Designing a minibinder against RimP

The target is the ribosome maturation factor RimP from Bacteroidota: MITKDDIIGIIQELVTQKDAYIVDVKIGASNQITIELDGAKGISIDDCVEVSKLIDSKLNRDEEDYELEVSSAGLSSAFKVIQQYYKNIGQEIEILVKNGKKLTGILKSVNENGFILEITKLERVEGEKKKQKIVEEIQLLFTDVKSTKLVIHFK

The starting design is a 65-residue minibinder: QNYYQFVLRMDPKGKLPVLYPFIPDLTEETIKALEKEVEETKDPEAKKAMEKRLEELKKEYKESQ

In silico complex, binder last:
Amino acid sequence: MITKDDIIGIIQELVTQKDAYIVDVKIGASNQITIELDGAKGISIDDCVEVSKLIDSKLNRDEEDYELEVSSAGLSSAFKVIQQYYKNIGQEIEILVKNGKKLTGILKSVNENGFILEITKLERVEGEKKKQKIVEEIQLLFTDVKSTKLVIHFK
Amino acid sequence: QNYYQFVLRMDPKGKLPVLYPFIPDLTEETIKALEKEVEETKDPEAKKAMEKRLEELKKEYKESQ
Repeated sequence: MITKDDIIGIIQELVTQKDAYIVDVKIGASNQITIELDGAKGISIDDCVEVSKLIDSKLNRDEEDYELEVSSAGLSSAFKVIQQYYKNIGQEIEILVKNGKKLTGILKSVNENGFILEITKLERVEGEKKKQKIVEEIQLLFTDVKSTKLVIHFK
Repeated sequence: QNYYQFVLRMDPKGKLPVLYPFIPDLTEETIKALEKEVEETKDPEAKKAMEKRLEELKKEYKESQ
């Protein structure tokens, strides 16, 4: 039986050599193996091919068949590992807090416990006809976050 | 910054990889970015598969104009 730990054991060294990290490994009911990779400099087509070929070299389809998908990280999917936060410092992100509140702002910094989000608000200041731009930084703990997604701007 | 990503799905029987670039929008910019990635691809089977897919996407873009 092919396990998640088997797959991680096969590919971890190669992924680390590429200055990359494993975002997710899933094994479905019919041995549908899905691997998501990312790195600070991105994941190339060749990187995905090399990982796929390494897996094929270590497994035997005649003994246990499988389906294999190796992908780079999706832009629209929620963050799964802390490395995705580090990669996206300076980018706009959307946070769903466990209490149901949604926050959008610029990811400023990350540590092992959480991150700092910069939020820009338009608020009416006393005596002003126009709303004023107010910039606030807030600390979020990973334990308070339900999901984090990159905000994608197409131009 | 590169706003496109691709999702690569490998053939489950170990044949040529089936590559599905995720391009959130088909524009001249995203097509040029994909062309560069394909040009820089070294694996000959993956490169050939991506060249074929790239031509399909270019056709779709022209037909959408």

The site combines a target strand, Glu67 to Ser71, with a neighbouring helix bearing Ile45, Asp46, Val49 and Lys53. The binder lays its first strand alongside the target's, covers the helix with its own helices and the loop between them, and reaches the target's Phe154 with another loop. All structures and binding effects described here come from computation, and none has been measured in a laboratory.

1. What happens with P12H and E37M? The binder's Pro12 hydrogen-bonds through its backbone to target Arg61, while its Glu37 rests against target Ser44 and Ile45 and bonds to the Ile45 backbone. The variant ranks about level, so the starting design stays. His12 adds a hydrogen bond to target Asp65, and Met37 only grazes the target. A gain and a loss may be cancelling.

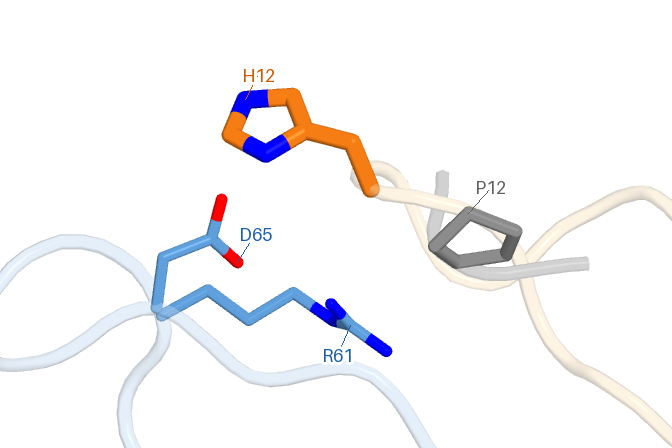
P12H beside target Arg61 and Asp65, with the old side chain gray, the new one orange and target residues blue, as in all the close-ups. Here and below, any dashes link polar atoms that lie close in one sampled model; some don't hold up in repeat predictions, and the text doesn't count them.

2. How do F6V, E40Y, K42R and D43P fare together? Binder Phe6 lies on target Ile45, Glu40 brushes target Asp46, and Lys42 and Asp43 make backbone hydrogen bonds to that aspartate. Asp43 also touches target Val49 and pairs with Lys53. Computed binding goes down sharply, and no reliable pose emerges. Proline removes both a charge and a backbone NH, a plausible cause, though any of the four could contribute.

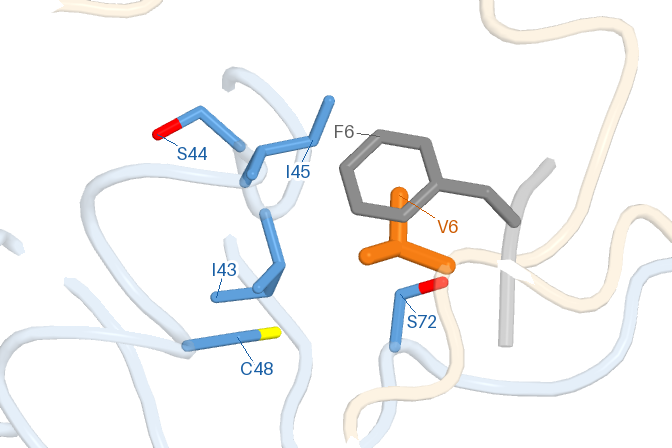
F6V with target Ser44, Ile45, Cys48 and Ser72.

3. What follows from Y4A and F6D? Binder Tyr4 skims target Leu75, and Phe6 covers Ile45 while bonding through its backbone to Ser72. The variant ranks lower. Asp6 still meets both partners, but binder Glu37 loses its bond to the Ile45 backbone. A carboxylate probably makes a poor cover for isoleucine, although trimming Tyr4 may matter too.

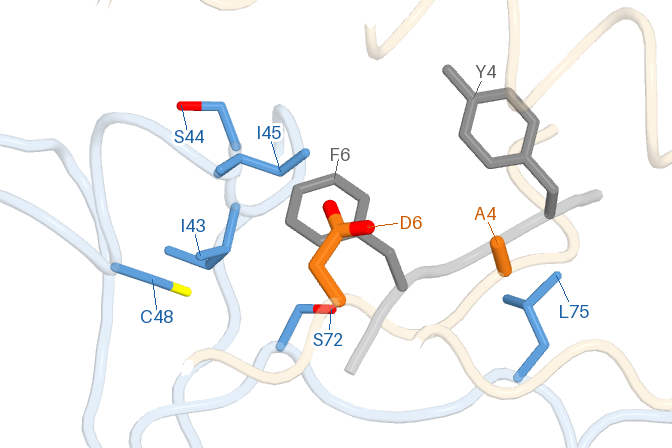
F6D and Y4A with target Ile45, Ser72 and Leu75.

4. And if the replacements are F6L and D11G? Binder Phe6 again starts on target Ile45, and Asp11 hardly reaches target Arg61. The pair is predicted to be advantageous, and this becomes the best design so far. Leu6 contacts target Ser44 as well as Ile45 and pairs backbones with Ser72. Gly11 bonds to Arg61, and binder Lys13 gains a salt bridge to target Asp62 and a backbone bond to Asp65. Leucine may fit more snugly, or glycine may let the loop settle; the two are not tested apart.

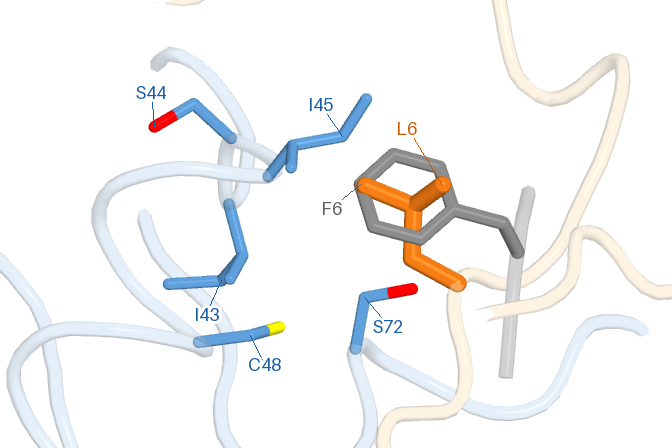
F6L with target Ser44, Ile45, Cys48 and Ser72.

5. What do L8E and K13Y bring? Binder Leu8 sits against target Cys48 and Val49, and Lys13 holds its links to target Asp62 and Asp65. Computed binding goes down. Glu8 keeps the strand pairing with target Val70 but puts a charge against a nonpolar patch, while Tyr13 has no lasting contact. Either could explain the decline.

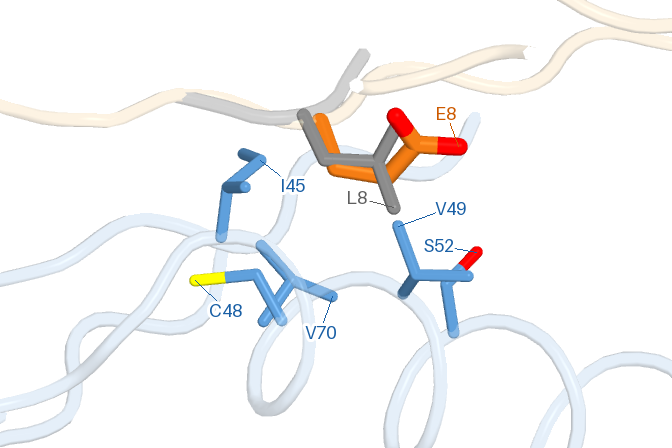
L8E with target Cys48, Val49, Ser52 and Val70.

6. Does M50Q make a difference? Met50, on the binder's second helix, leans on target Ile45. The replacement is predicted to be harmful. Gln50 reaches the same residue, so the likely issue is chemistry: a polar amide shields a hydrocarbon side chain less favorably than methionine does.

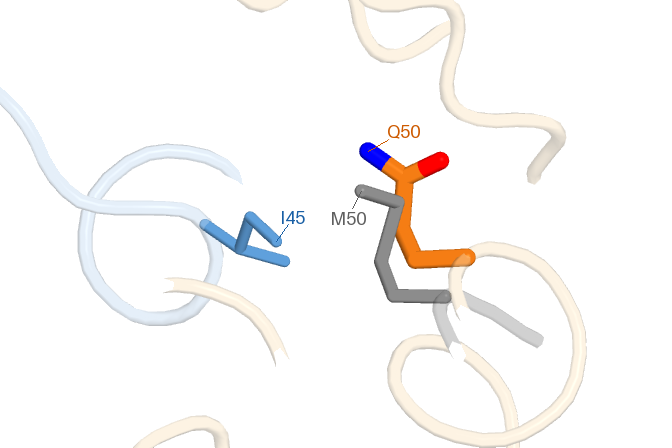
M50Q beside target Ile45.

7. What about E40D with T41E? Binder Glu40 is just within reach of target Asp46, and Thr41 touches Ile45. This variant ranks far lower and cannot be placed on the target with confidence. One reading is that Glu41 forces a negative charge against Ile45 and close to Asp46, but there is no dependable structure to check it against.

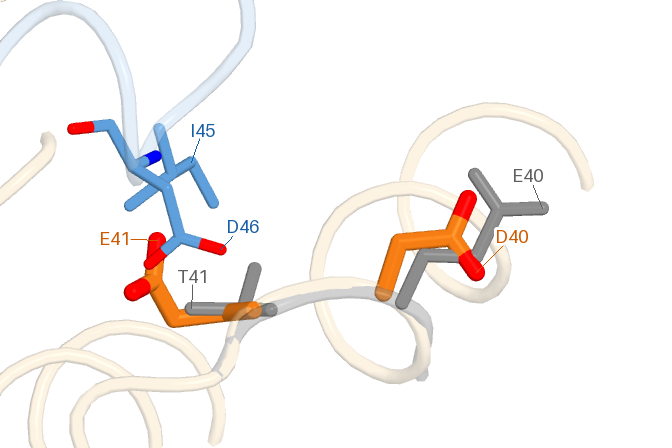
T41E and E40D with target Ile45 and Asp46.

8. How does the design respond to P24E? Pro24, in a binder loop, lies against target Leu75 and Phe154. The replacement is predicted to be helpful and is carried forward. Glu24 gives up Phe154, keeps Leu75 and adds a hydrogen bond to target Ser76. Glutamate seems to suit this mixed surface, offering its methylenes to the leucine and a polar end to the serine.

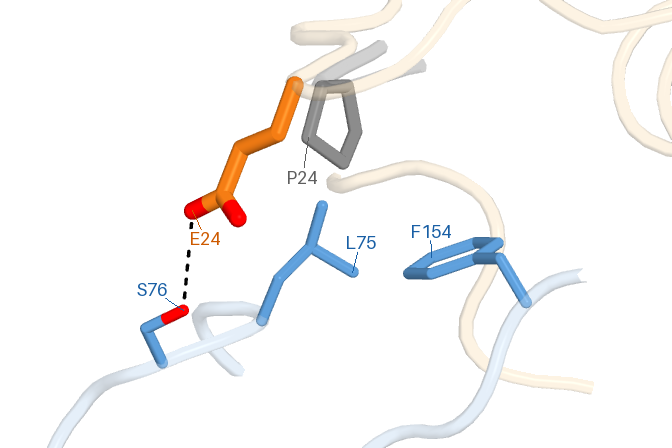
P24E with target Leu75, Ser76 and Phe154.

9. Where do L6Y, R9F, D25N and M50S lead? Binder Leu6 and Met50 both cover target Ile45, Arg9 forms a salt bridge with target Glu69, and Asp25 grazes Phe154. The set is predicted to be severely damaging. Phe9 cannot make the salt bridge, Ser50 scarcely reaches Ile45, and Tyr6 drops the contact with target Ser44. Asn25 sits more closely on Phe154, but the losses apparently outweigh that.

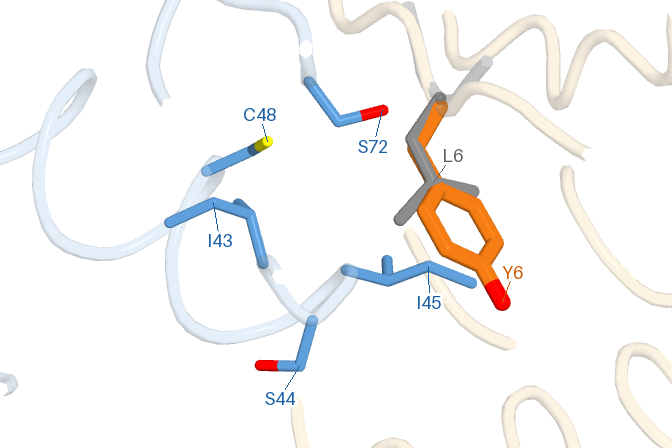
L6Y with target Ser44, Ile45, Cys48 and Ser72.

10. What does a charge reversal, D43K, do? Binder Asp43 bonds to target Asp46, touches Val49 and forms a salt bridge with Lys53. Computed binding falls steeply, leaving no trustworthy pose. A lysine here would face the target's own lysine, presumably turning attraction into repulsion. As the only replacement in this variant, it marks position 43 as important.

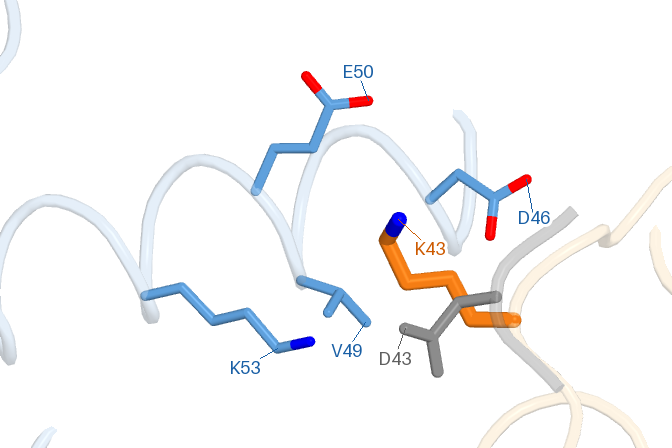
D43K with target Asp46, Val49, Glu50 and Lys53.

11. How do N2L and Q5R play out? Binder Asn2 skims target Leu75, while Gln5 nestles against target Ser71, Ala73 and Gly74 and bonds to the Ser72 backbone. The variant ranks much lower. Arg5 keeps that bond and adds one to Ser71 but loses Ala73, and Leu2 remains peripheral. Arginine may be too large for this turn, though the contacts hardly explain so big a drop.

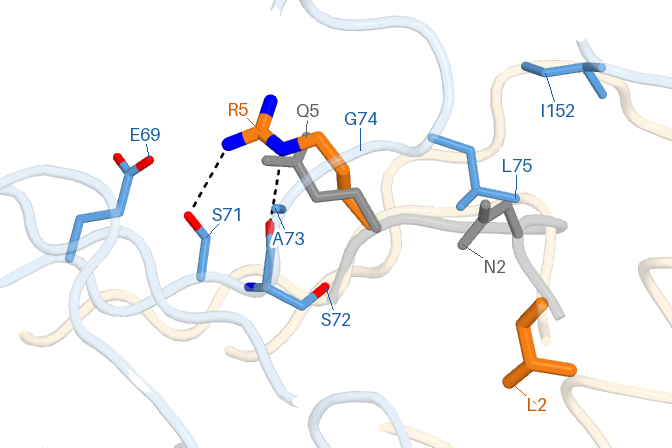
Q5R and N2L with target Ser71, Ser72, Ala73, Gly74 and Leu75.

12. What comes of E37N? Binder Glu37 contacts target Ser44 and Ile45 and bonds to the backbone at the start of that helix. The replacement is predicted to be very harmful. Asn37 retains the bond and the Ile45 contact but loses Ser44. Lost charge alone is an unconvincing reason, since neutral Met37 appears without penalty in variant 1. Side-chain length may matter, or asparagine may sit poorly in the binder's helix.

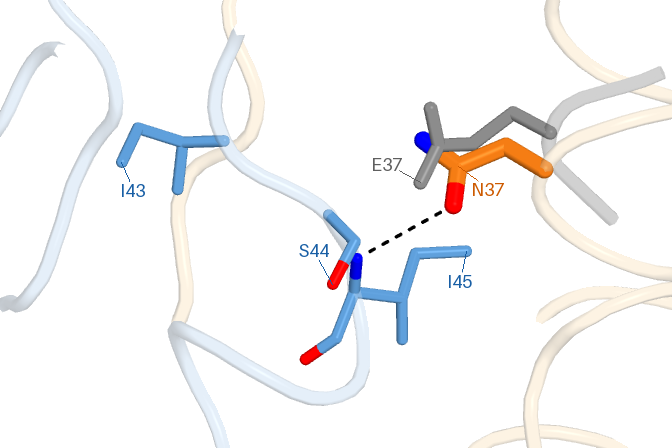
E37N with target Ile43, Ser44 and Ile45.

13. What of M10L, V18P, E24P and T41V? Binder Met10 touches target Ser52 and pairs backbones with Leu68, and Val18 is clear of the target. Glu24 meets target Leu75 and Ser76, and Thr41 meets Ile45. Computed binding goes far down. Leu10 and Val41 preserve their contacts, but the restored Pro24 has no steady partner. That undoes an earlier gain, and Pro18 may also distort the binder's second strand.

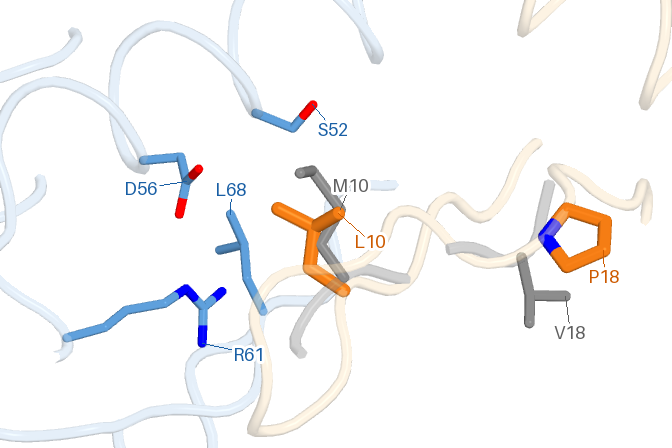
M10L and V18P with target Ser52, Asp56, Arg61 and Leu68.

14. How does the complex take Y4L, L6Y, K13I and E37W? Binder Tyr4 brushes target Ser72 and Leu75, Leu6 and Glu37 share Ser44 and Ile45, and Lys13 engages Arg61, Asp62 and Asp65. The variant ranks far lower, with no convincing bound arrangement. Two large rings may crowd Ile45, and isoleucine cannot supply the lysine's charge, but the causes cannot be separated.

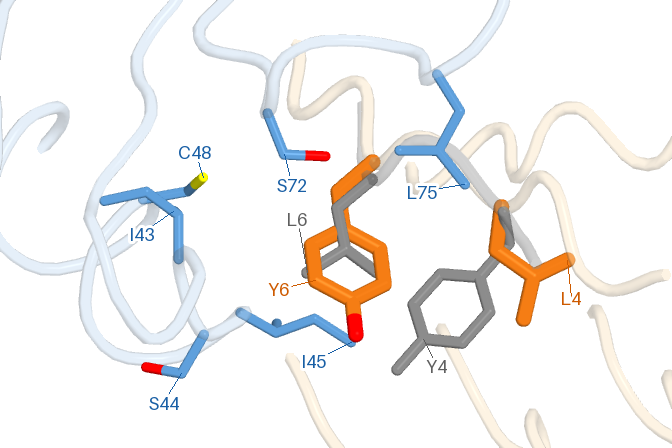
L6Y and Y4L with target Ser44, Ile45, Ser72 and Leu75.

15. Does K42D matter? Binder Lys42 hydrogen-bonds to target Asp46 through its backbone. The replacement is predicted to be strongly damaging. The bond survives, but Asp42 now places a negative charge near Asp46, and repulsion is the likely cost. Even a residue that bonds through its backbone brings a side chain that must suit the neighbourhood.

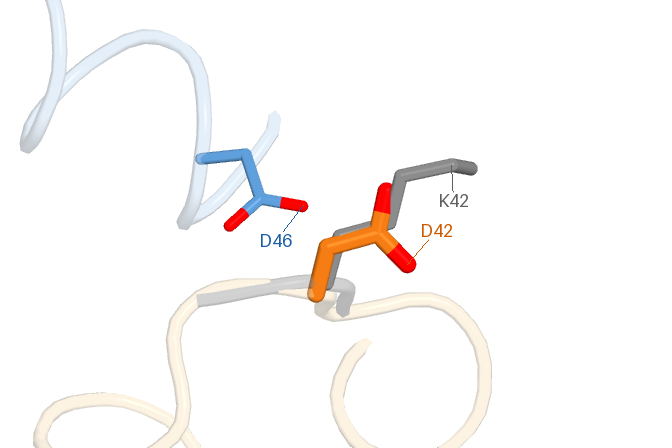
K42D beside target Asp46.

16. What results from Q1S, M10I, D25N and K48A? Binder Gln1 and Lys48 have no regular target partners, Met10 meets target Ser52 and Leu68, and Asp25 grazes Phe154. The variant ranks higher and takes over as the best design so far. Asn25 settles against Phe154, Ser1 brushes target Leu75, and Ala48 stays clear. Ile10 loses Ser52 but keeps its backbone pairing with Leu68. Isoleucine favors strands, alanine favors helices, and a neutral amide may suit an aromatic neighbour, but no single replacement can take the credit.

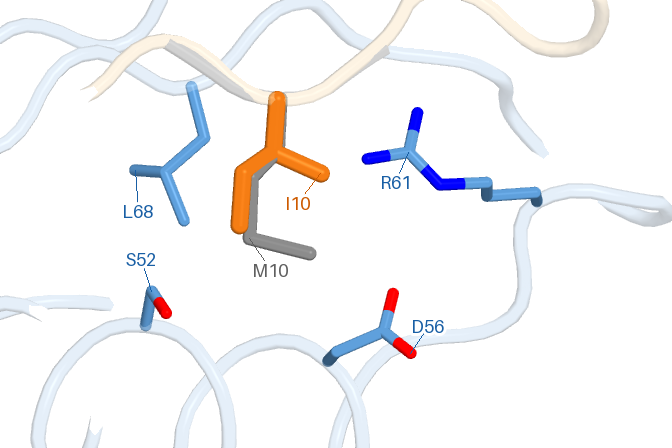
M10I with target Ser52, Asp56, Arg61 and Leu68.

17. What is the effect of L6G, L8Y, R9W and T41F? Binder Leu6 and Thr41 flank target Ile45, Leu8 covers Cys48 and Val49, and Arg9 pairs with Glu69. Predicted binding goes down heavily. The three new rings each reach additional target residues, yet Gly6 leaves Ile45, the Glu69 salt bridge disappears, and binder Glu24 and Glu37 lose their hydrogen bonds. Extra bulk seems a poor substitute for those specific interactions.

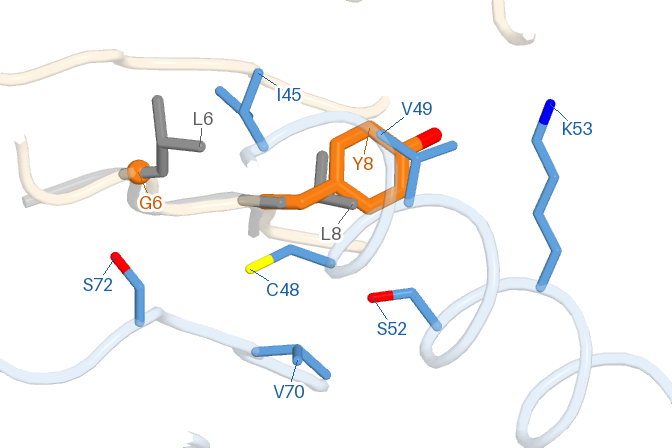
L8Y and L6G with target Ile45, Cys48, Val49, Val70 and Ser72.

18. How is Y3W received? Binder Tyr3 makes only glancing contact with target Leu75. The variant ranks much lower. Trp3 is just as peripheral, while binder Asn2 moves onto Leu75 and Glu24 comes off it. The larger ring may rearrange this corner, though the contacts leave the size of the loss unexplained.

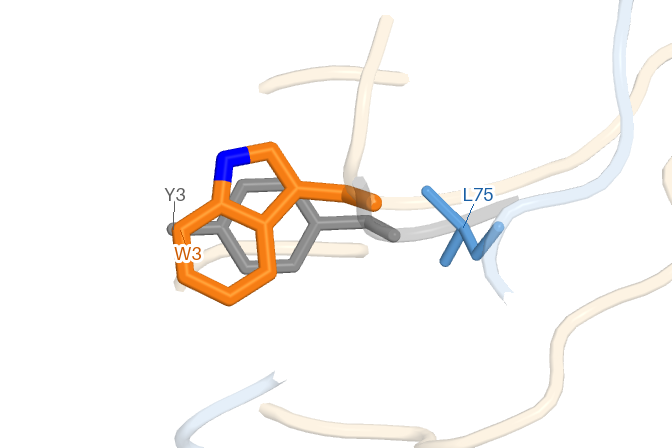
Y3W beside target Leu75.

19. What does N2H change? Binder Asn2 lightly brushes target Leu75, Leu150, Ile152 and Phe154. The replacement is predicted to be harmless but brings no clear gain, so it is not kept. His2 only skims Leu75 and Ile152, and probably contributes as little as the asparagine.

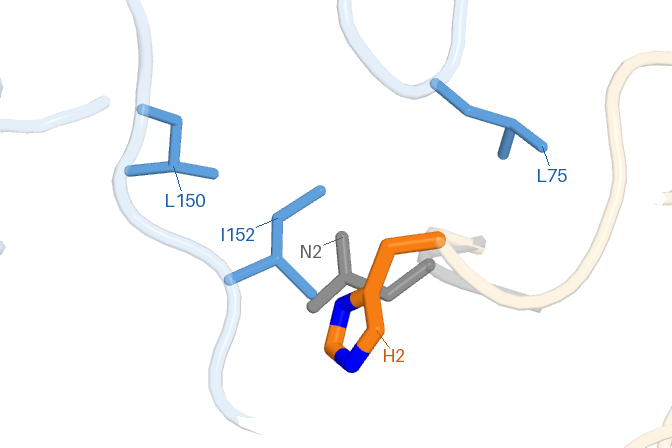
N2H with target Leu75, Leu150 and Ile152.

The best design overall is variant 16, carrying Q1S, F6L, M10I, D11G, P24E, D25N and K48A. It ranks far above the start, and its interface is predicted with confidence.

Its sequence is: SNYYQLVLRIGPKGKLPVLYPFIENLTEETIKALEKEVEETKDPEAKAAMEKRLEELKKEYKESQ

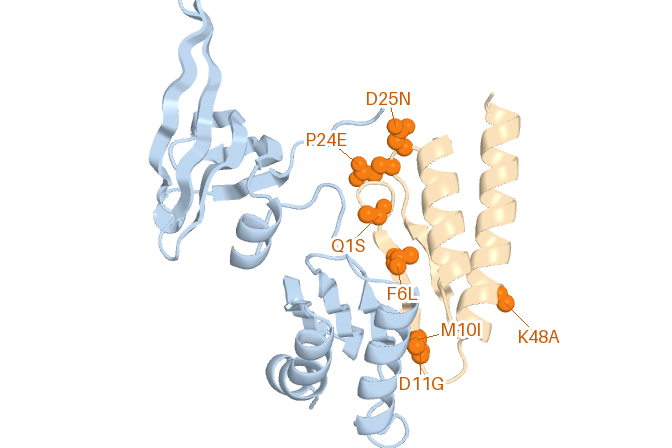
The whole final complex, with the target pale blue, the binder pale orange and side chains that differ from the start as orange spheres.

What, then, does RimP want from a binder? The predictions favor a strand whose positions 6, 8 and 10 pair backbones with target Ser72, Val70 and Leu68. The best design has aliphatic residues at all three, with Gln5 against the target's turn and Arg9 opposite Glu69, although these choices are tested only in combinations. Target Ile45 is the hub, surrounded by binder Leu6, Glu37, Thr41 and Met50.

Single replacements give the clearest guidance. They favor nonpolar methionine at binder position 50, glutamate over asparagine at 37, an acid at 43 facing target Lys53, lysine over an acid at 42 beside target Asp46, and glutamate at 24 to reach target Ser76. The predictions discourage like charges across the interface, polar replacements for the hydrophobic residues on the target's helix, and large rings added for bulk, even at a position as marginal as the binder's Tyr3.